# A nanobody against the carrier domain of RoqA

A phenylalanine stands out on one helix of this target, an aromatic ring on a face otherwise rich in charged and polar side chains. The target was the carrier domain of the nonribosomal peptide synthase RoqA from Penicillium rubens, and the binder was a nanobody. All structures and binding outcomes here were computed, not measured.

The target sequence: KPTTEQERFVRASFATALSLNEEAIGMDDSFFALGGDSITAMRVLTLCRRRNMAISMQEFLSKNTVTLFCKHVILIQ

The starting nanobody, numbered sequentially along its chain: QVQLVESGGGLVQVGGSLRLSCVVSGSGFNLGFIGWYRQAPGKRREMVADISGGGDTYYAGSVKGRFTISRDNAKKTSYLQMNNVKPEDTGVYYCRLELRSDYWGQGTQVTVSS

Predicted starting complex, target first:
Amino acid sequence: KPTTEQERFVRASFATALSLNEEAIGMDDSFFALGGDSITAMRVLTLCRRRNMAISMQEFLSKNTVTLFCKHVILIQ
Amino acid sequence: QVQLVESGGGLVQVGGSLRLSCVVSGSGFNLGFIGWYRQAPGKRREMVADISGGGDTYYAGSVKGRFTISRDNAKKTSYLQMNNVKPEDTGVYYCRLELRSDYWGQGTQVTVSS
């Protein structure tokens, strides 16, 4: 159900880091409830920086769904 | 062990077309991003296009509308269709698979001649 390019990319990044199909990632599913941990979370942050999206690990721990991540990510140049 | 092998490079005239292939051996292909990057001599390697495991594509502005990335999960292969090529498209083209780690191929040379 992603509606933006940013949401599609973040969902794909969750899926890649978790070794899940993208369709298994609901927009409001917690990354950590899906089996994520600090190592896989760092992978998400690394993938997202390729598209100039930055969020701290501390912020990601609280904003841990695709929807919340996209609302709180900072676009950098 | 994951290995990526690019092929399809060569000489192409300005305005022409060329199709690159990247064949991946090993597991996890379907779950990763596949990207194509290029590097001209003396320049940094730059992303050209990528495609997610689910098929969502992204293109650098310099190639949007001219290049098309695709993947065939059954063949563990990605394709880069290059149309209307320009001299600035000259370089070594690399494929990249992003899973939990990054894997790169050895590259294939594309040379655009006038």

That ring, target Phe9, lay against binder Phe33 in CDR1. Nearby, CDR2 met target Arg8, Glu22, Arg50 and Arg51, while CDR3 reached Ser19, Arg43, Leu47 and Arg50. Each mutant was built on and compared with the best design so far, which we'll call the reference.

## 1. Leu99→Phe

With Leu99→Phe introduced in CDR3, predicted affinity rose. The backbone hydrogen bond to target Arg43 remained, and the ring now rested against target Ser19, probably covering surface that leucine had left open. This mutant became the reference.

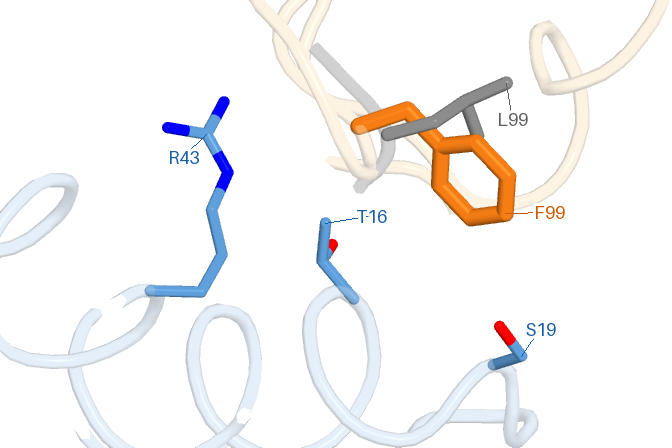
Leu99→Phe beside target Thr16, Ser19 and Arg43, with the old side chain gray, the new one orange and target residues blue. Dashes in these pictures mark polar contacts in a single prediction; the text goes by what most predictions agree on, which may be fewer bonds.

## 2. Arg100→Leu

With Arg100→Leu, next along CDR3, the binder was expected to bind less avidly. Arginine had hydrogen-bonded to target Ser19. Leucine, with no polar tip, only brushed that serine and target Thr16, Ala17 and Arg43. We kept the reference.

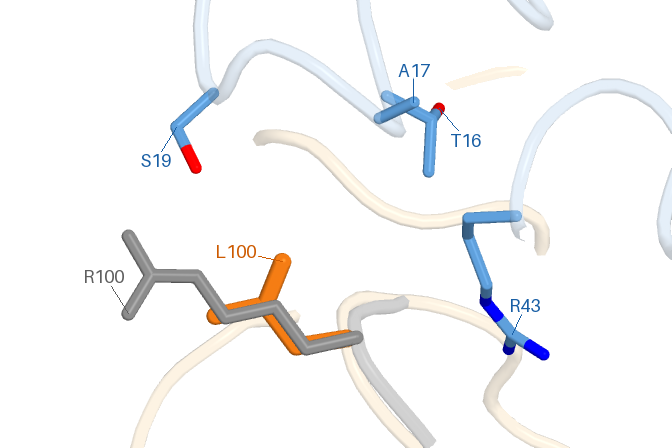
Arg100→Leu with target Thr16, Ala17, Ser19 and Arg43.

## 3. Arg100→Phe

The Arg100→Phe mutant fell far short of the reference in the prediction. The Ser19 bond vanished again, and the ring merely grazed target Ala17, Ser19 and Arg43. Hydrophobic bulk apparently found little to grip here.

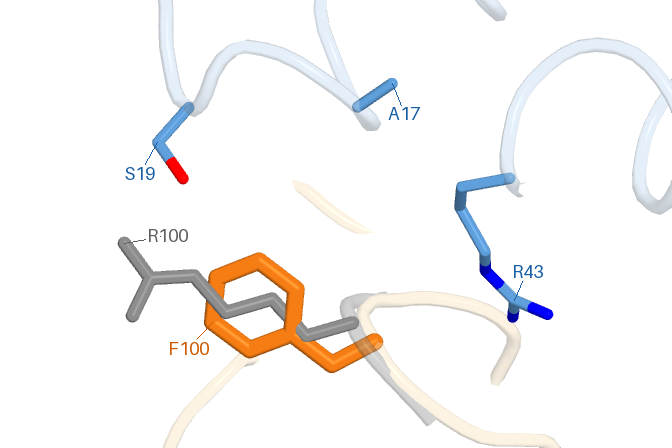
Arg100→Phe with target Ala17, Ser19 and Arg43.

## 4. Phe33→Ser

With Phe33→Ser installed in CDR1, the model gave a far inferior binder, which it could not place reliably. The ring had covered target Phe9, Ala12, Ser13 and Thr16, a stretch of helix that small, polar serine presumably could not span.

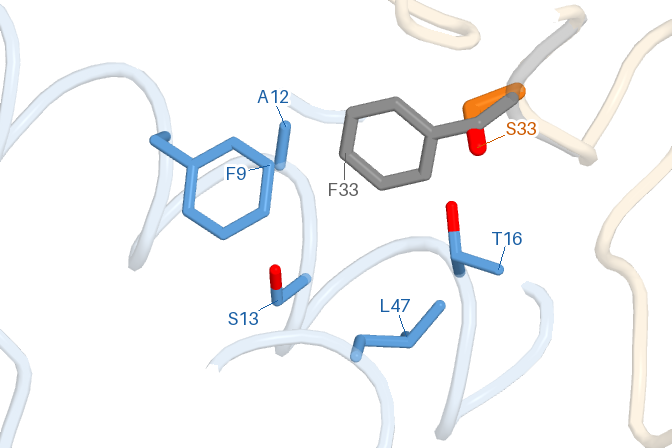
Phe33→Ser, laid onto the earlier design's pose, with target Phe9, Ala12, Ser13, Thr16 and Leu47.

## 5. Asp50→Gly

Asp50→Gly, in CDR2, sent predicted affinity sharply down and left the pose uncertain. The aspartate had formed a salt bridge with target Arg51. Glycine offered no charge, and its flexibility may also have loosened the binder.

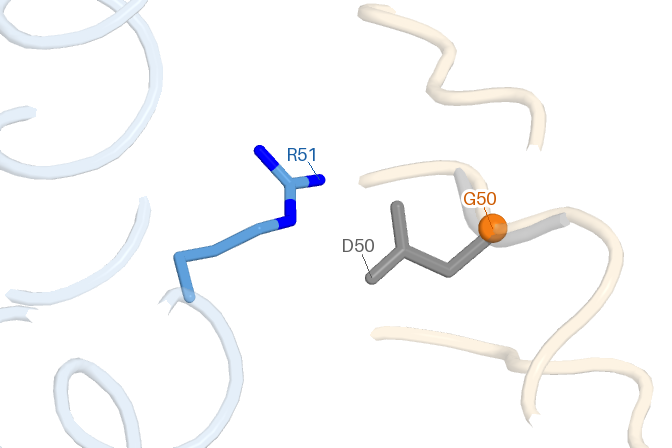
Asp50→Gly, laid onto the earlier design's pose, with target Arg51.

## 6. Arg96→Ser and Ser101→Thr

With Arg96→Ser and Ser101→Thr together in CDR3, the binder was predicted to bind far less avidly, with no dependable pose. Arg96 had sat near the like charge of target Arg50, and the backbone of Ser101 had bonded to target Arg43. Removing a repulsion might have been expected to help, so the contacts did not explain this result, and neither mutation could be singled out.

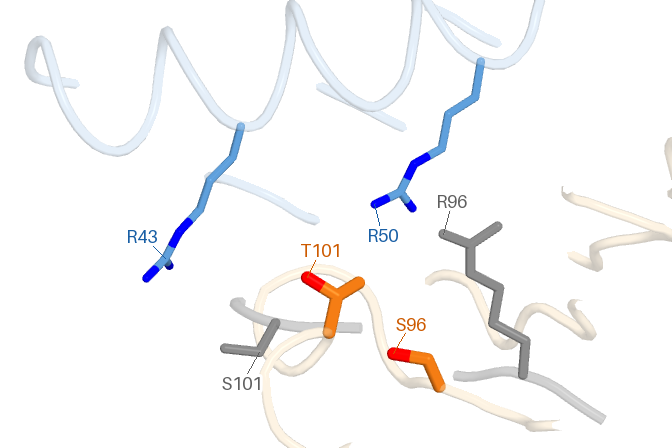
Arg96→Ser and Ser101→Thr with target Arg43 and Arg50.

## 7. Ser52→Thr and Phe99→Ser

Pairing Ser52→Thr in CDR2 with Phe99→Ser in CDR3 greatly underperformed the reference in the model. Position 52 traded its hydrogen bond to target Glu22 for contact with Phe9 and Ala12. Position 99 kept its backbone bond to target Arg43 but left Ser19. Binder Phe33 also slipped off Thr16, and a new backbone bond between binder Asp56 and target Arg51 evidently did not compensate. Either mutation could have been responsible.

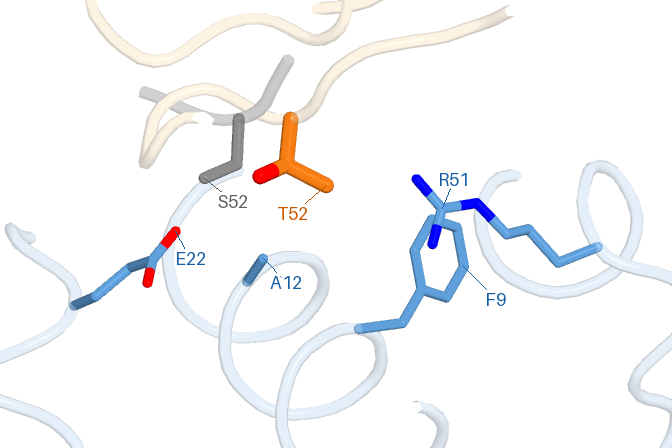
Ser52→Thr with target Phe9, Ala12, Glu22 and Arg51.

## 8. Gly54→Val

With Gly54→Val installed in CDR2, the computed result was a much poorer binder of uncertain placement. Glycine's backbone had hydrogen-bonded to target Glu22. A branched side chain may have crowded that approach or disfavored the loop's shape.

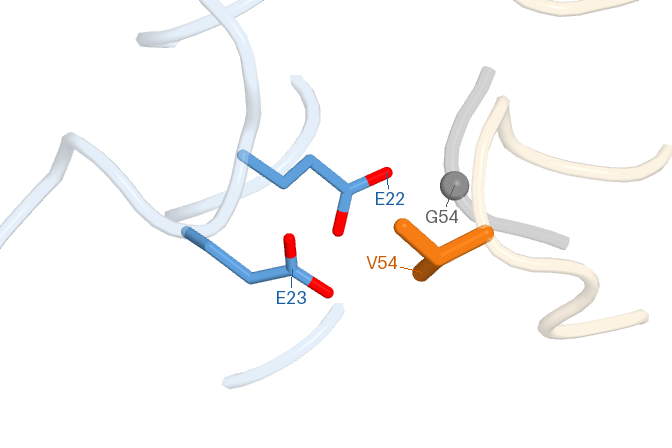
Gly54→Val with target Glu22 and Glu23.

## 9. Asp56→Ser and Arg100→Lys

With Asp56→Ser in CDR2 and Arg100→Lys in CDR3, predicted affinity rose. Ser56 stayed against target Arg8 without the former salt bridge, and Lys100 gave up the Ser19 hydrogen bond, lying only lightly against Ser19 and Arg43.

The gains appeared elsewhere. Binder Phe33 reached target Arg51, binder Tyr58 shifted from Arg51 to Phe9, and binder Glu98 added a salt bridge to Arg51 while losing some contact with Arg50. The interface seemed to have settled differently, though neither mutation could be credited alone. Both entered the reference.

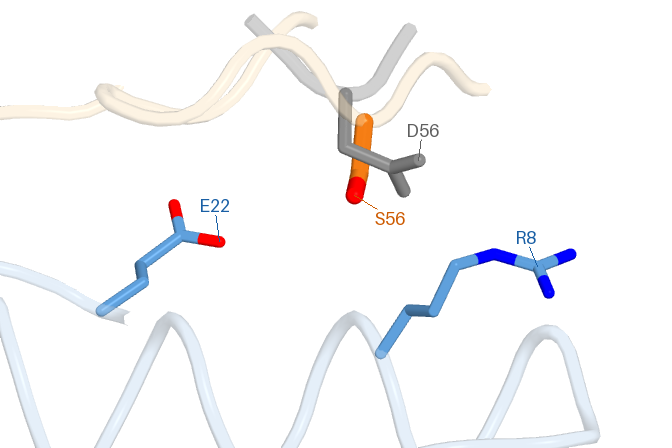
Asp56→Ser with target Arg8 and Glu22.

## 10. Phe33→Val

With Phe33→Val, the binder was expected to bind much less avidly. The ring had by now spanned target Phe9, Ala12, Ser13, Thr16, Leu47 and Arg51, and valine retained only Leu47. Neighbors rearranged, and binder Glu98 lost its bridge to Arg51. Hydrophobicity without reach was apparently insufficient.

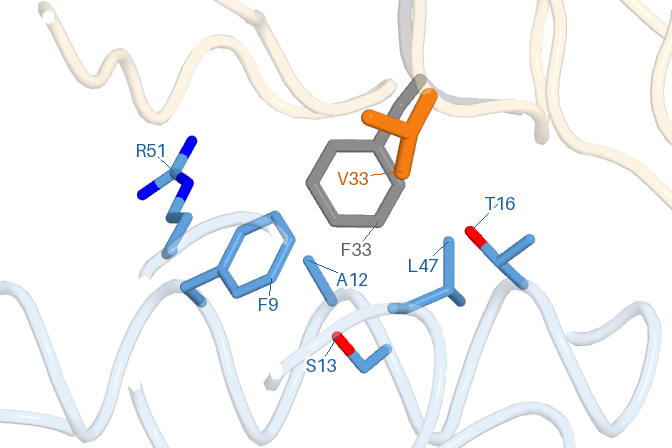
Phe33→Val with target Phe9, Ala12, Ser13, Thr16, Leu47 and Arg51.

## 11. Lys100→Ala

Lys100→Ala ranked far below the reference in predicted binding. Locally, only a faint contact with target Ser19 disappeared, too little to explain the drop. But binder Phe33 and Glu98 both lost target Arg51, and binder Tyr58 moved back from Phe9 to Arg51. Taken with leucine and phenylalanine, this suggested that a long, positive side chain here supported the wider arrangement.

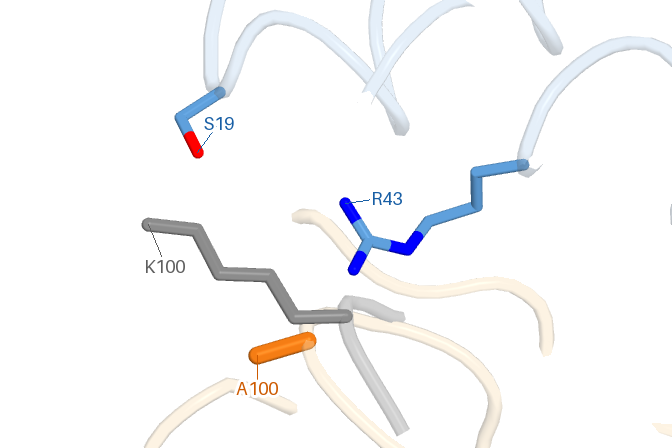
Lys100→Ala with target Ser19 and Arg43.

## 12. Asp102→Arg

With Asp102→Arg installed in CDR3, the prediction was a far inferior binder. Aspartate had bridged target Arg43 and Arg50, whereas arginine only skimmed Thr46, probably repelled by those same charges. Binder Phe33 and Glu98 again lost Arg51.

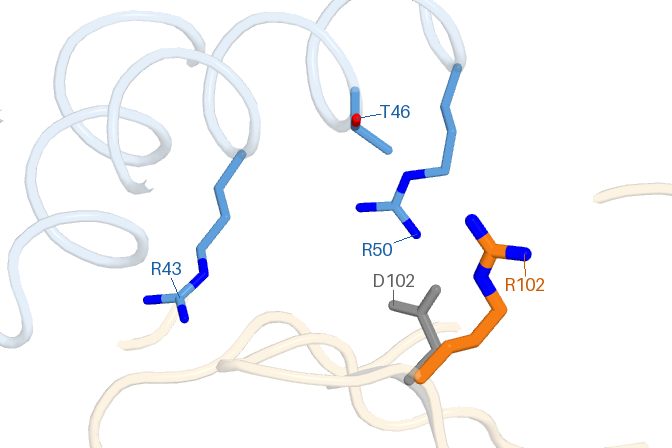
Asp102→Arg with target Arg43, Thr46 and Arg50.

## 13. Tyr58→Leu

With Tyr58→Leu introduced in CDR2, modelled affinity increased. Tyrosine had leaned on target Phe9. Leucine touched both Phe9 and Arg51, and binder Ser56 now reached Phe9 too. The more compact side chain seemed to fit better between the ring and the arginine. This mutant became the reference.

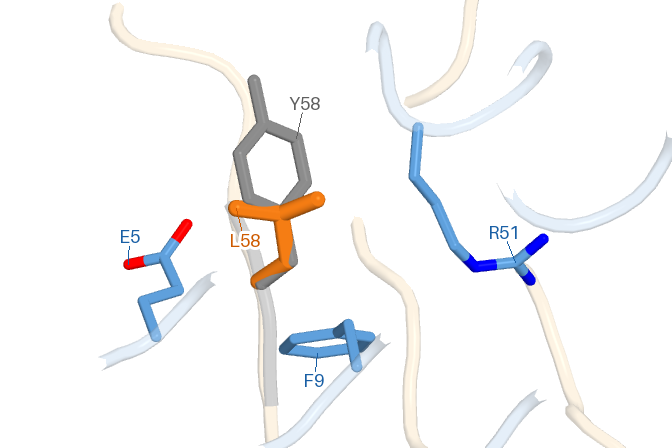
Tyr58→Leu with target Glu5, Phe9 and Arg51.

## 14. Ser101→Tyr

With Ser101→Tyr in CDR3, the binder was expected to bind about as before. The backbone bond to target Arg43 gave way to a glancing contact, suggesting that this bond was dispensable. We left the reference unchanged.

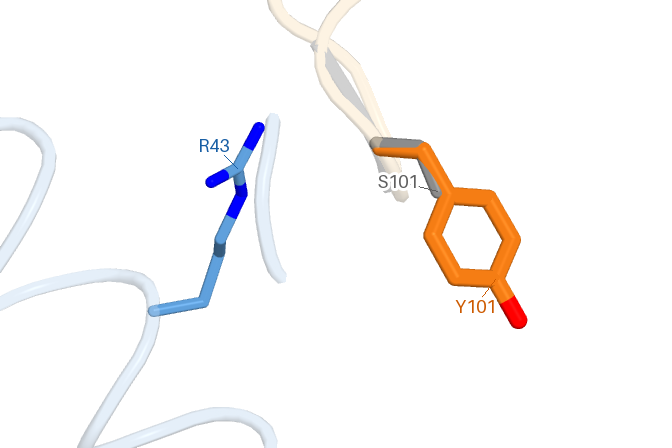
Ser101→Tyr with target Arg43.

## 15. Glu98→Met and Asp102→Trp

The CDR3 pair Glu98→Met and Asp102→Trp performed far below the reference in the model. Methionine stayed against target Leu47, and tryptophan lay across Thr46, Leu47 and Arg50. But both residues' salt bridges, to Arg43, Arg50 and Arg51, were gone, as was binder Phe99's backbone bond to Arg43. Nonpolar contact seemed a poor substitute for charge pairing, although the two effects could not be separated.

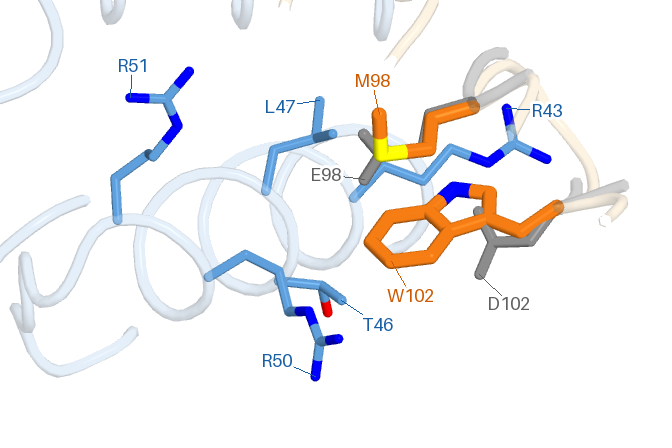
Glu98→Met and Asp102→Trp with target Arg43, Thr46, Leu47, Arg50 and Arg51.

## 16. Ser101→Gly

With Ser101→Gly installed, the prediction was a roughly equivalent binder, and the reference stood. The backbone bond to target Arg43 survived. With both glycine and tyrosine tolerated, this side chain appeared to matter little. That cast suspicion on Arg96→Ser in the sixth mutant, though threonine was never tested alone.

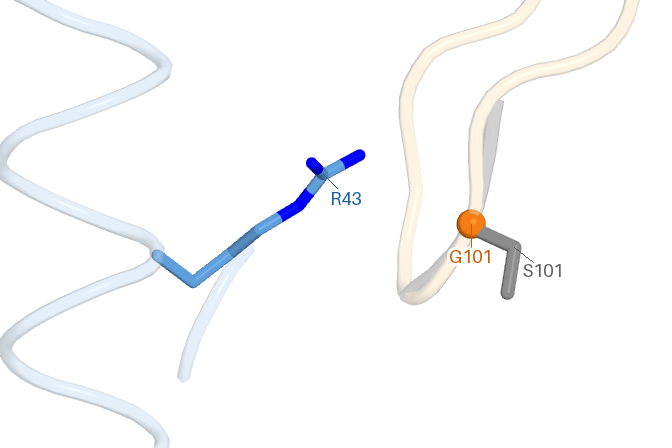
Ser101→Gly with target Arg43.

## 17. Phe33→Arg

With Phe33→Arg introduced, predicted affinity fell steeply, and no trustworthy pose emerged. Arginine had length, but it would have brought a positive charge against target Phe9 and Leu47 and close to Arg51, a likely mismatch where the ring had been.

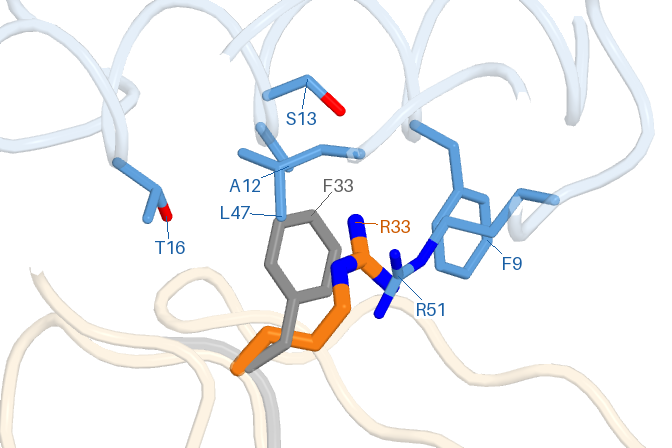
Phe33→Arg, laid onto the earlier design's pose, with target Phe9, Ala12, Ser13, Thr16, Leu47 and Arg51.

## What the target wanted

The best design overall was the thirteenth mutant, carrying Asp56→Ser, Tyr58→Leu, Leu99→Phe and Arg100→Lys. It was predicted to bind far better than the start, with a confidently modelled interface.

Its sequence: QVQLVESGGGLVQVGGSLRLSCVVSGSGFNLGFIGWYRQAPGKRREMVADISGGGSTLYAGSVKGRFTISRDNAKKTSYLQMNNVKPEDTGVYYCRLEFKSDYWGQGTQVTVSS

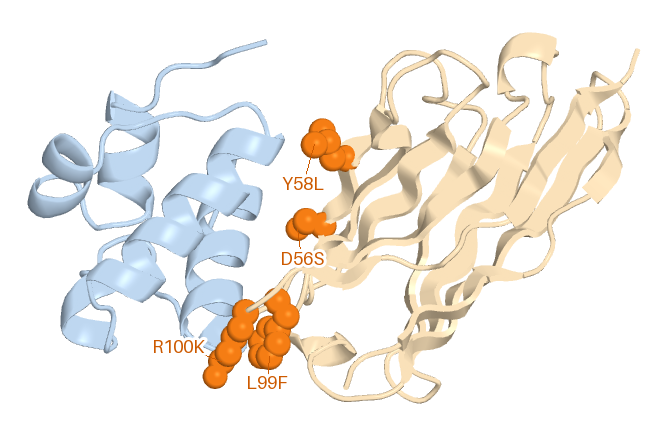
The final complex, with the target pale blue, the binder pale orange and side chains that differ from the start as orange spheres.

The predictions favored a nonpolar center around target Phe9 and Leu47, with phenylalanine at binder position 33 and leucine at 58. Around it, they favored acidic binder residues facing target Arg43, Arg50 and Arg51: Asp50, Asp102 and, on less direct evidence, Glu98. Target Glu22 was served by binder Gly54's backbone and Ser52's hydroxyl. In CDR3, phenylalanine was preferred to leucine at 99, a long basic residue suited 100, and 101 was permissive. Arg96 seemed worth keeping despite its like-charged neighbor.

The changes they disfavored were shrinking or charging position 33, adding bulk at 54, making 100 nonpolar, and removing or reversing the negative charges that faced those three target arginines.